# Designing a nanobody against a YlxR domain-containing protein

The surface this nanobody covers is a patchwork of helices and loops, with an acidic stretch beside a hydrophobic patch of proline, tryptophan and leucine. It belongs to a YlxR domain-containing protein from Actinomycetes.

Target sequence: MATTSHVPERTCVGCRGRAPRAQLLRLVTTQGGELAVDVRAVAPGRGAWIHPDPECLALAERRNAFGRALRVSGSPDATPVRQWLDRDAGGS

Starting nanobody: QVQLVESGGALVQPGGSLRLSCAASGFAGSMYAYRWYRQAPGKEREWVAAIWEHSQFTTYEDSVKGRFTISRDDARNTVYLQMNSLKPEDTAVYYCAARSRQLEEKQYITWISLHWGQGTQVTVSS

Every structure and binding outcome here is computed rather than measured. Residues are numbered sequentially along each chain, not by an antibody scheme. Each variant is made from, and compared with, the best design so far.

## Arginine 35 to lysine

Q: Does arginine 35 to lysine weaken or strengthen the predicted grip?

A: It strengthens it, and Lys35 is carried forward. In CDR1, Arg35 hydrogen-bonds to the backbone of target Asp88 and rests against Ala89, whereas lysine only grazes target Leu85, Asp86 and Arg87. These sparser contacts do not explain the gain.

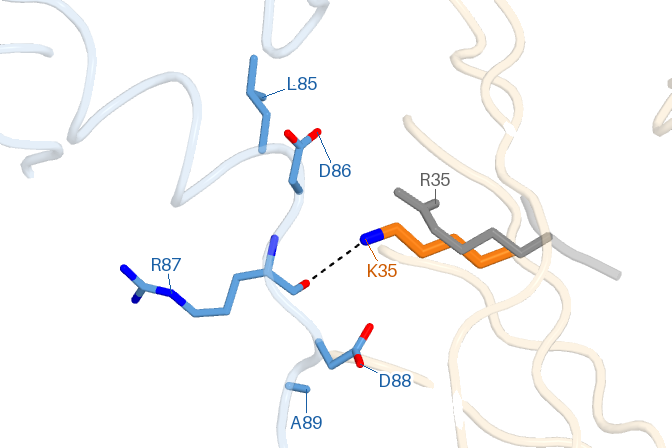
Arginine 35 to lysine near target Leu85 to Ala89, with the old side chain gray, the new orange and target residues blue. The close-ups each come from a single predicted structure, whose polar contacts are dashed; some don't hold up in repeat predictions, and the text doesn't count them.

## Tryptophan 52 to leucine

Q: Is tryptophan 52 to leucine tolerated without loss of predicted affinity?

A: No, much is lost, so Trp52 stays. Its CDR2 ring lies against target Asp53, Pro54 and Leu85. With leucine, the binder cannot be placed reliably, perhaps because it needs that broad, flat surface.

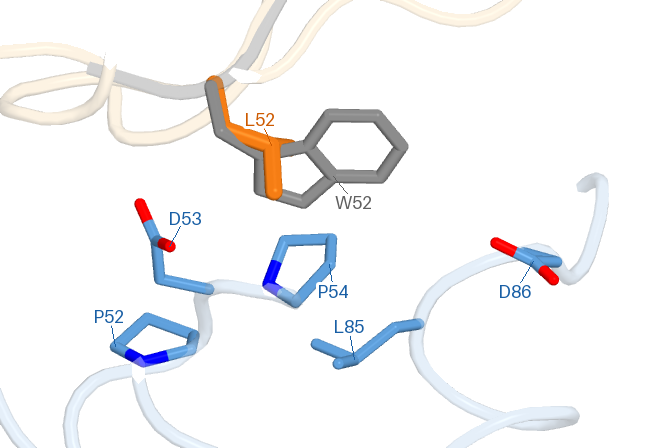
Tryptophan 52 to leucine, overlaid on the earlier complex near target Asp53, Pro54 and Leu85.

## Lysine 35 to glutamine, serine 55 to glutamine

Q: Do these mutations leave the target bound more firmly?

A: No, far less firmly in the prediction, and both are dropped. In CDR2, Ser55 hydrogen-bonds to target Asp53 through both backbone and side chain. Glutamine may be too long for this, but the variant yields no dependable complex, and neither mutation is isolated.

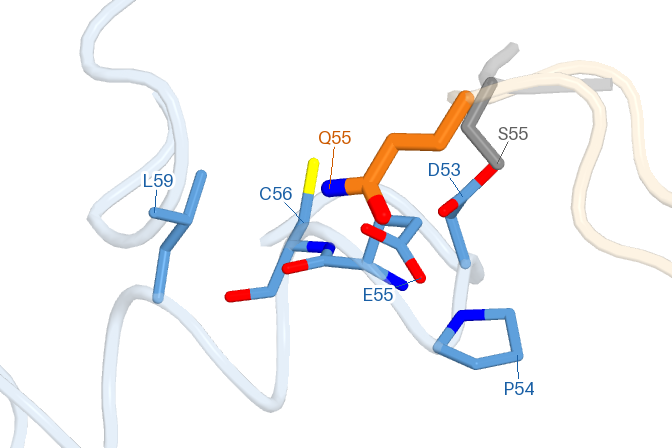
Serine 55 to glutamine, overlaid on the earlier complex near target Asp53 and Glu55.

## Histidine 54 to glutamine

Q: Would histidine 54 to glutamine likely compromise the binder's hold?

A: Yes, the predicted hold is much weaker, so His54 stays. This CDR2 residue sits against target His51 and Asp53, and glutamine leaves the binding arrangement uncertain. Polarity alone seems a poor substitute for the ring.

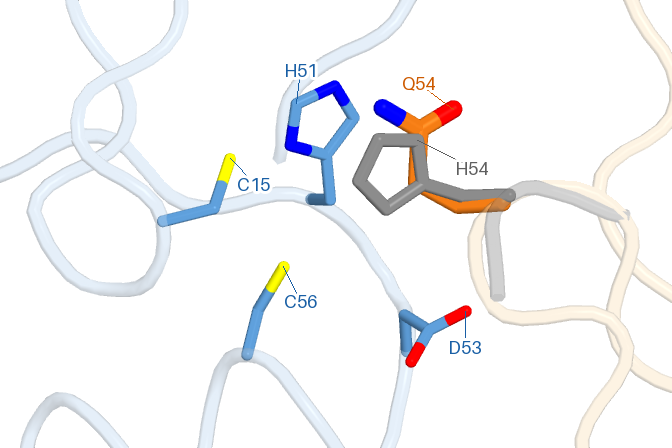
Histidine 54 to glutamine, overlaid on the earlier complex near target His51 and Asp53.

## Tyrosine 32 to valine, lysine 35 to arginine, phenylalanine 57 to arginine, arginine 101 to leucine

Q: Does this combination loosen or tighten the modelled grip?

A: It tightens it, and all four are carried forward. In CDR2, Arg57 forms a salt bridge to target Glu55, which phenylalanine only leans on. In CDR3, Leu101 trades arginine's hydrogen bonds to the backbone of target Ala22 and Leu24 for hydrophobic contact with Trp84.

In CDR1, Val32 keeps tyrosine's contact with target Pro52 but not Trp84, while Arg35 bonds to the backbone of target Arg87 and Asp88. Charge pairing and hydrophobic packing plausibly help, though no single mutation can take the credit.

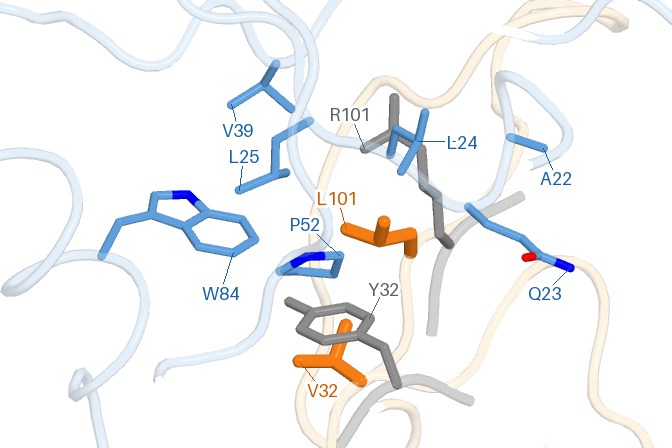
Arginine 101 to leucine and tyrosine 32 to valine near target Ala22, Pro52 and Trp84.

## Arginine 35 to tyrosine, serine 55 to glycine, leucine 101 to arginine, isoleucine 109 to proline

Q: Are these mutations tolerated without loss of affinity?

A: No, predicted affinity falls steeply, and none is kept. No trustworthy complex emerges to show why. Glycine lacks the hydroxyl that bonds to target Asp53, and proline may distort CDR3 where Ile109 meets target Ala22.

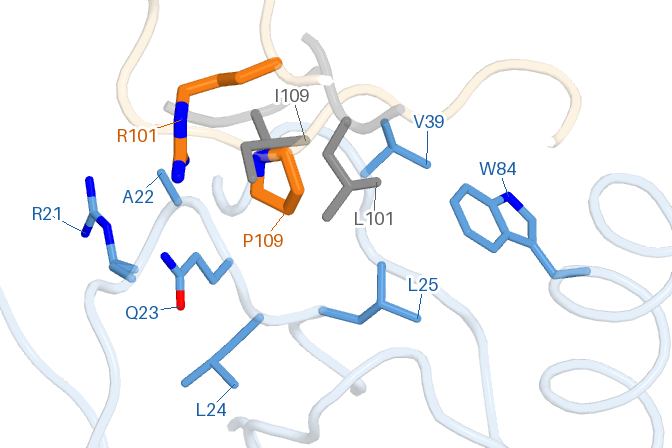
Isoleucine 109 to proline and leucine 101 to arginine near target Ala22 and Trp84.

## Histidine 54 to asparagine, arginine 57 to tyrosine, tyrosine 108 to glutamine, isoleucine 109 to glutamine

Q: Does this variant hold the target more firmly than the best design so far?

A: No, it is predicted to hold far less firmly and is set aside. It gives up the His54 ring, the charge that pairs with target Glu55, and CDR3 side chains touching target Arg40 and Ala22. Its placement is unresolved, and any of these losses could matter.

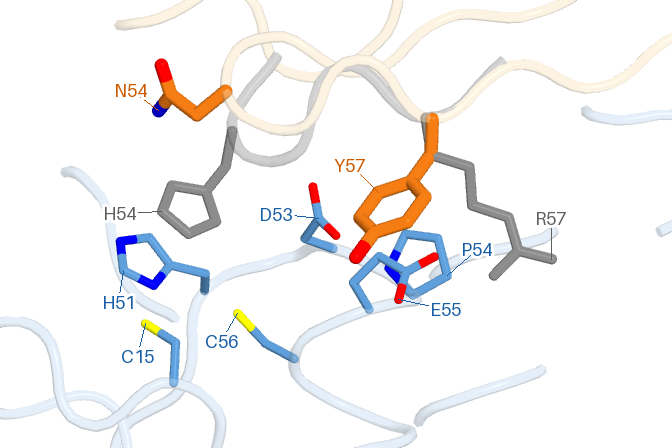
Arginine 57 to tyrosine and histidine 54 to asparagine, overlaid on the earlier complex near target His51 and Glu55.

## Serine 55 to isoleucine

Q: Would serine 55 to isoleucine likely undermine the hold?

A: Yes, severely in the model, so Ser55 stays. The hydrogen bonds to target Asp53 vanish and the binder shifts, bringing Ile55 to target Gly17 and pulling binder Arg57 off target Glu55. A bulky hydrophobic group apparently suits this acidic spot poorly.

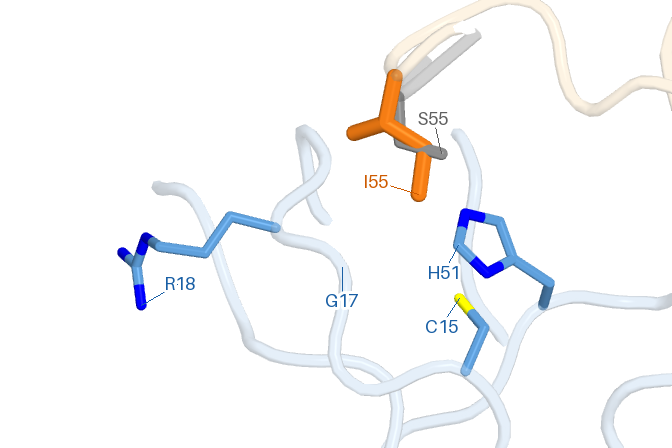
Serine 55 to isoleucine near target Gly17, with the earlier binder overlaid on the new complex.

## Serine 30 to isoleucine, arginine 35 to isoleucine, threonine 59 to histidine, isoleucine 112 to tyrosine

Q: Does this set weaken or strengthen the computed grip?

A: It weakens it greatly and is discarded. In CDR3, Tyr112 retains contact with target Trp84 and adds a hydrogen bond to Arg87. However, CDR1 loses its bonds to the backbone of target Ala22, Arg87 and Asp88, and binder His59 finds no lasting partner. Those losses may outweigh the new bond.

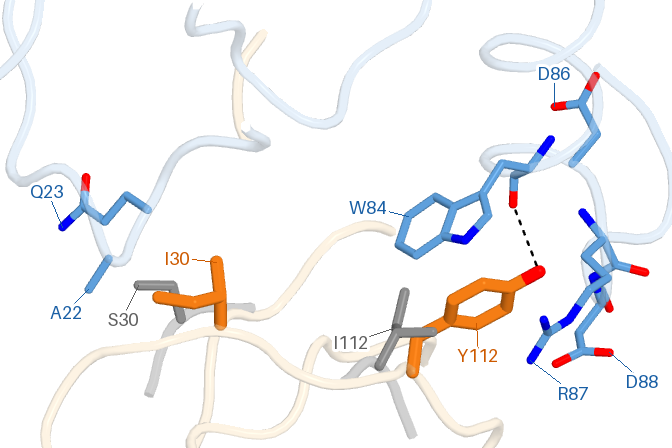
Isoleucine 112 to tyrosine and serine 30 to isoleucine near target Gln23, Trp84 and Arg87.

## Histidine 54 to threonine, arginine 99 to phenylalanine, leucine 101 to valine, glutamate 104 to aspartate

Q: Does predicted affinity survive these mutations?

A: No, it drops sharply, and none is retained. The binder shifts, with Thr54 losing target Asp53 and Val101 losing target Trp84. In CDR3, Phe99 cannot reproduce arginine's hydrogen bonds to the backbone of target Trp84, Leu85 and Arg87. A new salt bridge from binder Asp104 to target Arg40 does not compensate.

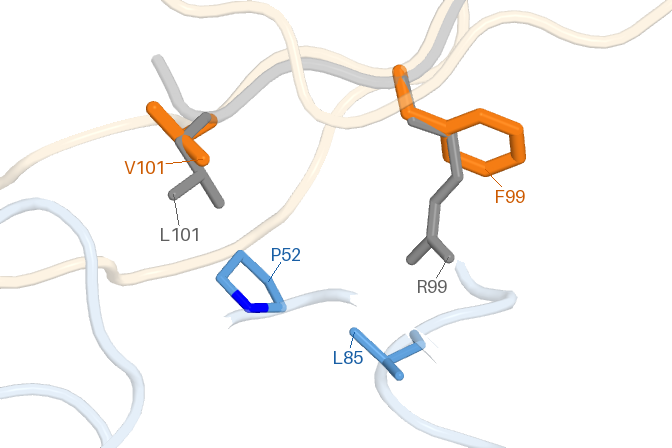
Arginine 99 to phenylalanine and leucine 101 to valine near target Pro52 and Leu85, with the earlier binder overlaid.

## Serine 30 to threonine, arginine 35 to asparagine, serine 55 to glycine, arginine 99 to proline

Q: Is the target bound more firmly after these mutations?

A: No, predicted binding is far weaker, so all are dropped. Each replaced residue hydrogen-bonds to the target, Ser55 to target Asp53 and the others to its backbone. Disturbing those bonds together may be why no convincing complex forms.

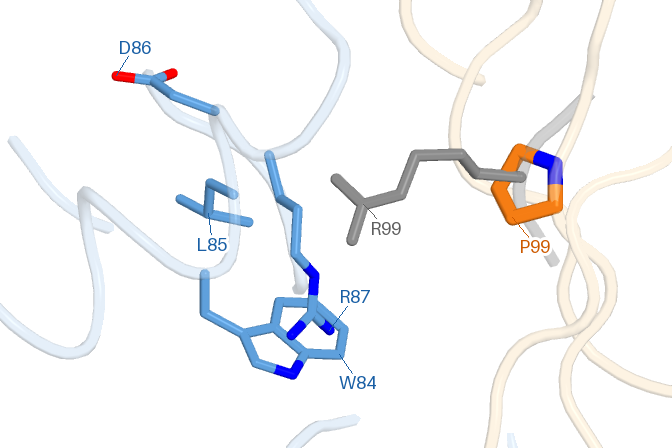
Arginine 99 to proline, overlaid on the earlier complex near target Trp84 to Arg87.

## Isoleucine 112 to leucine, leucine 114 to aspartate

Q: Would this CDR3 pair likely compromise the hold?

A: Unlikely; the predicted hold tightens, and both are carried forward. Leu112 keeps isoleucine's contact with target Trp84 and also reaches Leu85, while binder Asp114 gives up leucine's contact with target Asp88. Binder Thr110 gains a backbone-to-backbone hydrogen bond with target Val39. The loop may seat better, though either mutation could be responsible.

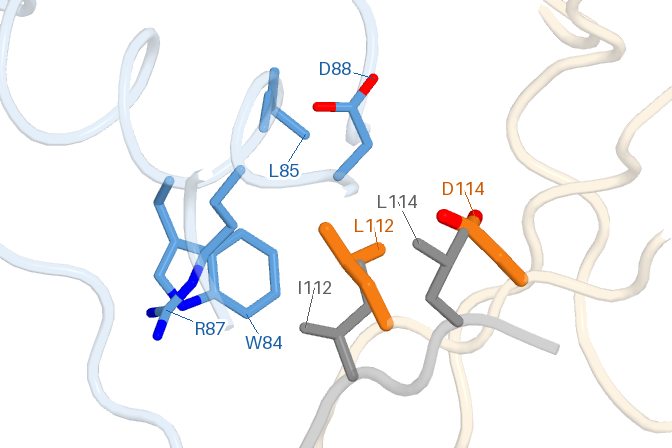
Isoleucine 112 to leucine and leucine 114 to aspartate near target Trp84, Leu85 and Asp88.

## Tryptophan 52 to leucine, histidine 54 to arginine, leucine 112 to tyrosine, aspartate 114 to leucine

Q: Is the predicted grip weaker or stronger with this combination?

A: Much weaker, and it is not kept. The binder has no clear placement after losing both CDR2 rings that meet target His51, Asp53 and Pro54. Leucine at binder position 52 is damaging alone, so the CDR3 mutations cannot be judged here.

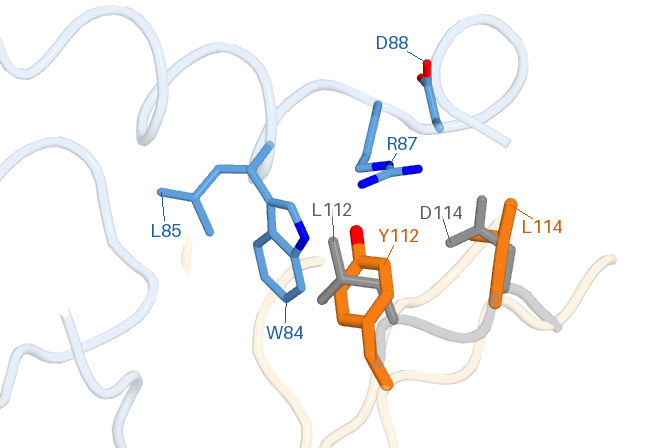
Leucine 112 to tyrosine and aspartate 114 to leucine, overlaid on the earlier complex near target Trp84 and Asp88.

## Isoleucine 109 to valine

Q: Is isoleucine 109 to valine tolerated without loss of affinity?

A: Yes, predicted affinity is about the same, and Ile109 stays. Isoleucine only brushes target Val39 and Arg40, while valine settles against Arg40. This CDR3 position appears peripheral.

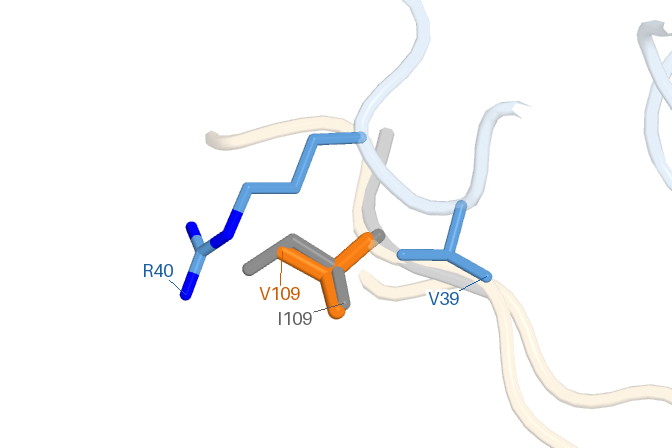
Isoleucine 109 to valine beside target Val39 and Arg40.

## Tryptophan 52 to isoleucine, arginine 99 to lysine

Q: Does this pair leave the target more firmly bound?

A: No, far less firmly in the model, and neither is kept. Ile52 still touches target Asp53 and Pro54, but Lys99 bonds to the backbone of target Arg87 instead of Leu85. The binder shifts, separating its Leu101 from target Trp84 and its Leu112 from target Leu85. Preserving hydrophobicity and charge seems insufficient when shape changes.

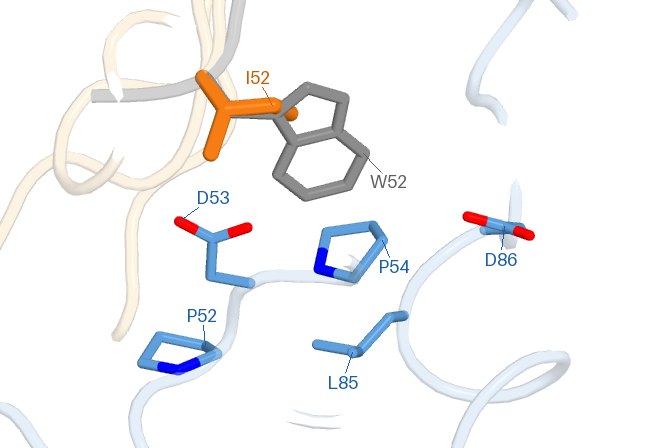
Tryptophan 52 to isoleucine beside target Asp53 and Pro54.

## Isoleucine 109 to phenylalanine

Q: Would isoleucine 109 to phenylalanine likely impair the hold?

A: Unlikely; the computed hold is essentially unchanged, so Ile109 remains. The ring meets target Val39 and Arg40 more fully, but binder His54 loses a hydrogen bond to target His51, and binder Leu101 leaves target Trp84. Gains and losses may cancel.

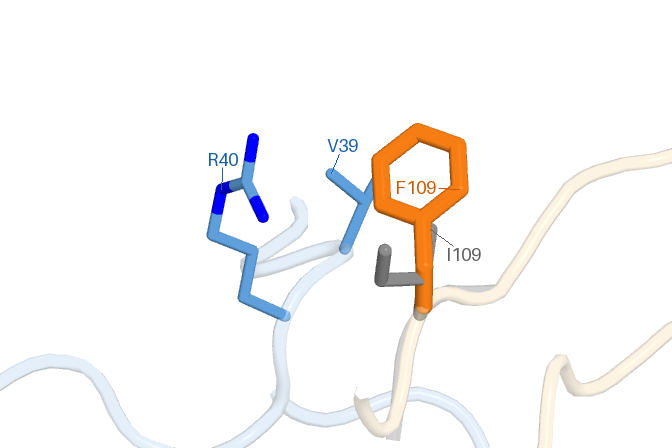
Isoleucine 109 to phenylalanine beside target Val39 and Arg40.

## Serine 55 to valine

Q: Does serine 55 to valine weaken or strengthen the predicted grip?

A: It weakens it greatly, so Ser55 stays. Valine loses the bonds to target Asp53 and merely skims Cys15, Gly17 and Arg18. The binder moves, breaking its salt bridge to target Glu55. As with isoleucine, this suggests that the small hydroxyl side chain anchors CDR2.

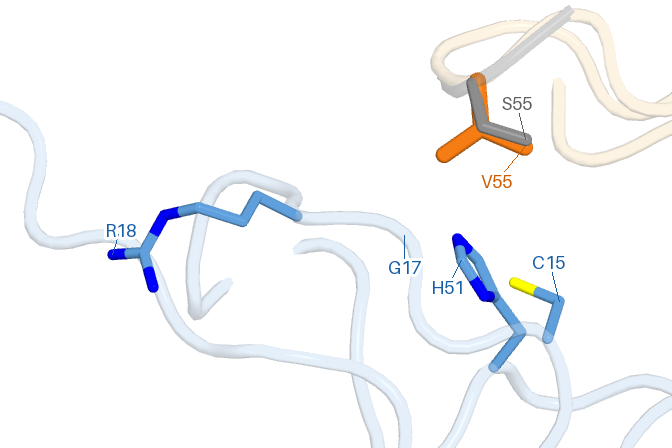
Serine 55 to valine near target Cys15, Gly17 and Arg18, with the earlier binder overlaid.

## Serine 30 to threonine, arginine 57 to leucine, arginine 99 to tyrosine, leucine 112 to aspartate

Q: Can the binder take these mutations without losing affinity?

A: No, predicted affinity falls, and none is adopted. Thr30 still touches target Gln23, but Leu57 cannot form the salt bridge to target Glu55, and Tyr99 loses the bond to target Leu85. The binder shifts and Asp112 leaves target Trp84 and Leu85, plausibly because a charge fits that hydrophobic patch poorly.

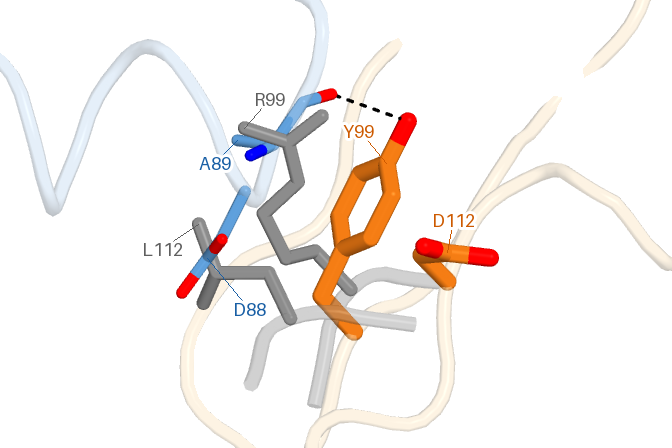
Leucine 112 to aspartate and arginine 99 to tyrosine near target Asp88 and Ala89, with the earlier binder overlaid.

## What this target wants from a binder

The best design overall combines tyrosine 32 to valine, phenylalanine 57 to arginine, arginine 101 to leucine, isoleucine 112 to leucine and leucine 114 to aspartate. Its interface is modelled with confidence, and its predicted binding is far better than the starting nanobody's.

Final sequence: QVQLVESGGALVQPGGSLRLSCAASGFAGSMVAYRWYRQAPGKEREWVAAIWEHSQRTTYEDSVKGRFTISRDDARNTVYLQMNSLKPEDTAVYYCAARSLQLEEKQYITWLSDHWGQGTQVTVSS

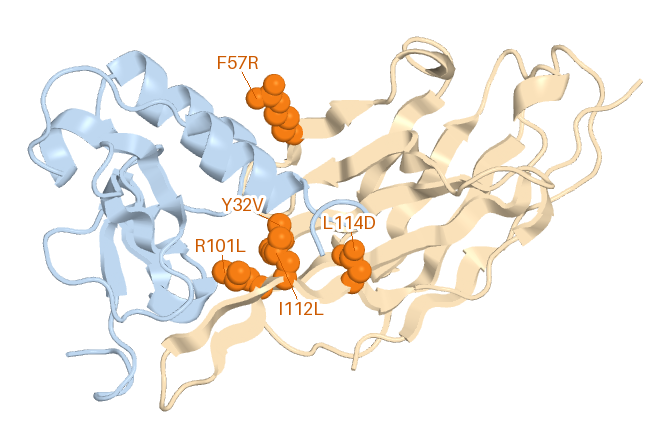
The final complex, with the target pale blue, the binder pale orange and side chains that differ from the start as orange spheres.

The predictions favor a CDR2 closely matched to target His51 through Glu55: a broad aromatic Trp52, the ring of His54 and a small, hydrogen-bonding Ser55. Single mutations support each of these.

With less certainty, because the mutations come in groups, they favor a positive Arg57 opposite target Glu55, Arg99 bonding to the target backbone at Leu85, and leucines at binder positions 101 and 112 against target Trp84. Binder position 109 accepts smaller or larger hydrophobic side chains.

The predictions argue against branched hydrophobic residues at binder position 55, against replacing the rings at 52 and 54 and, more tentatively, against a negative charge at 112.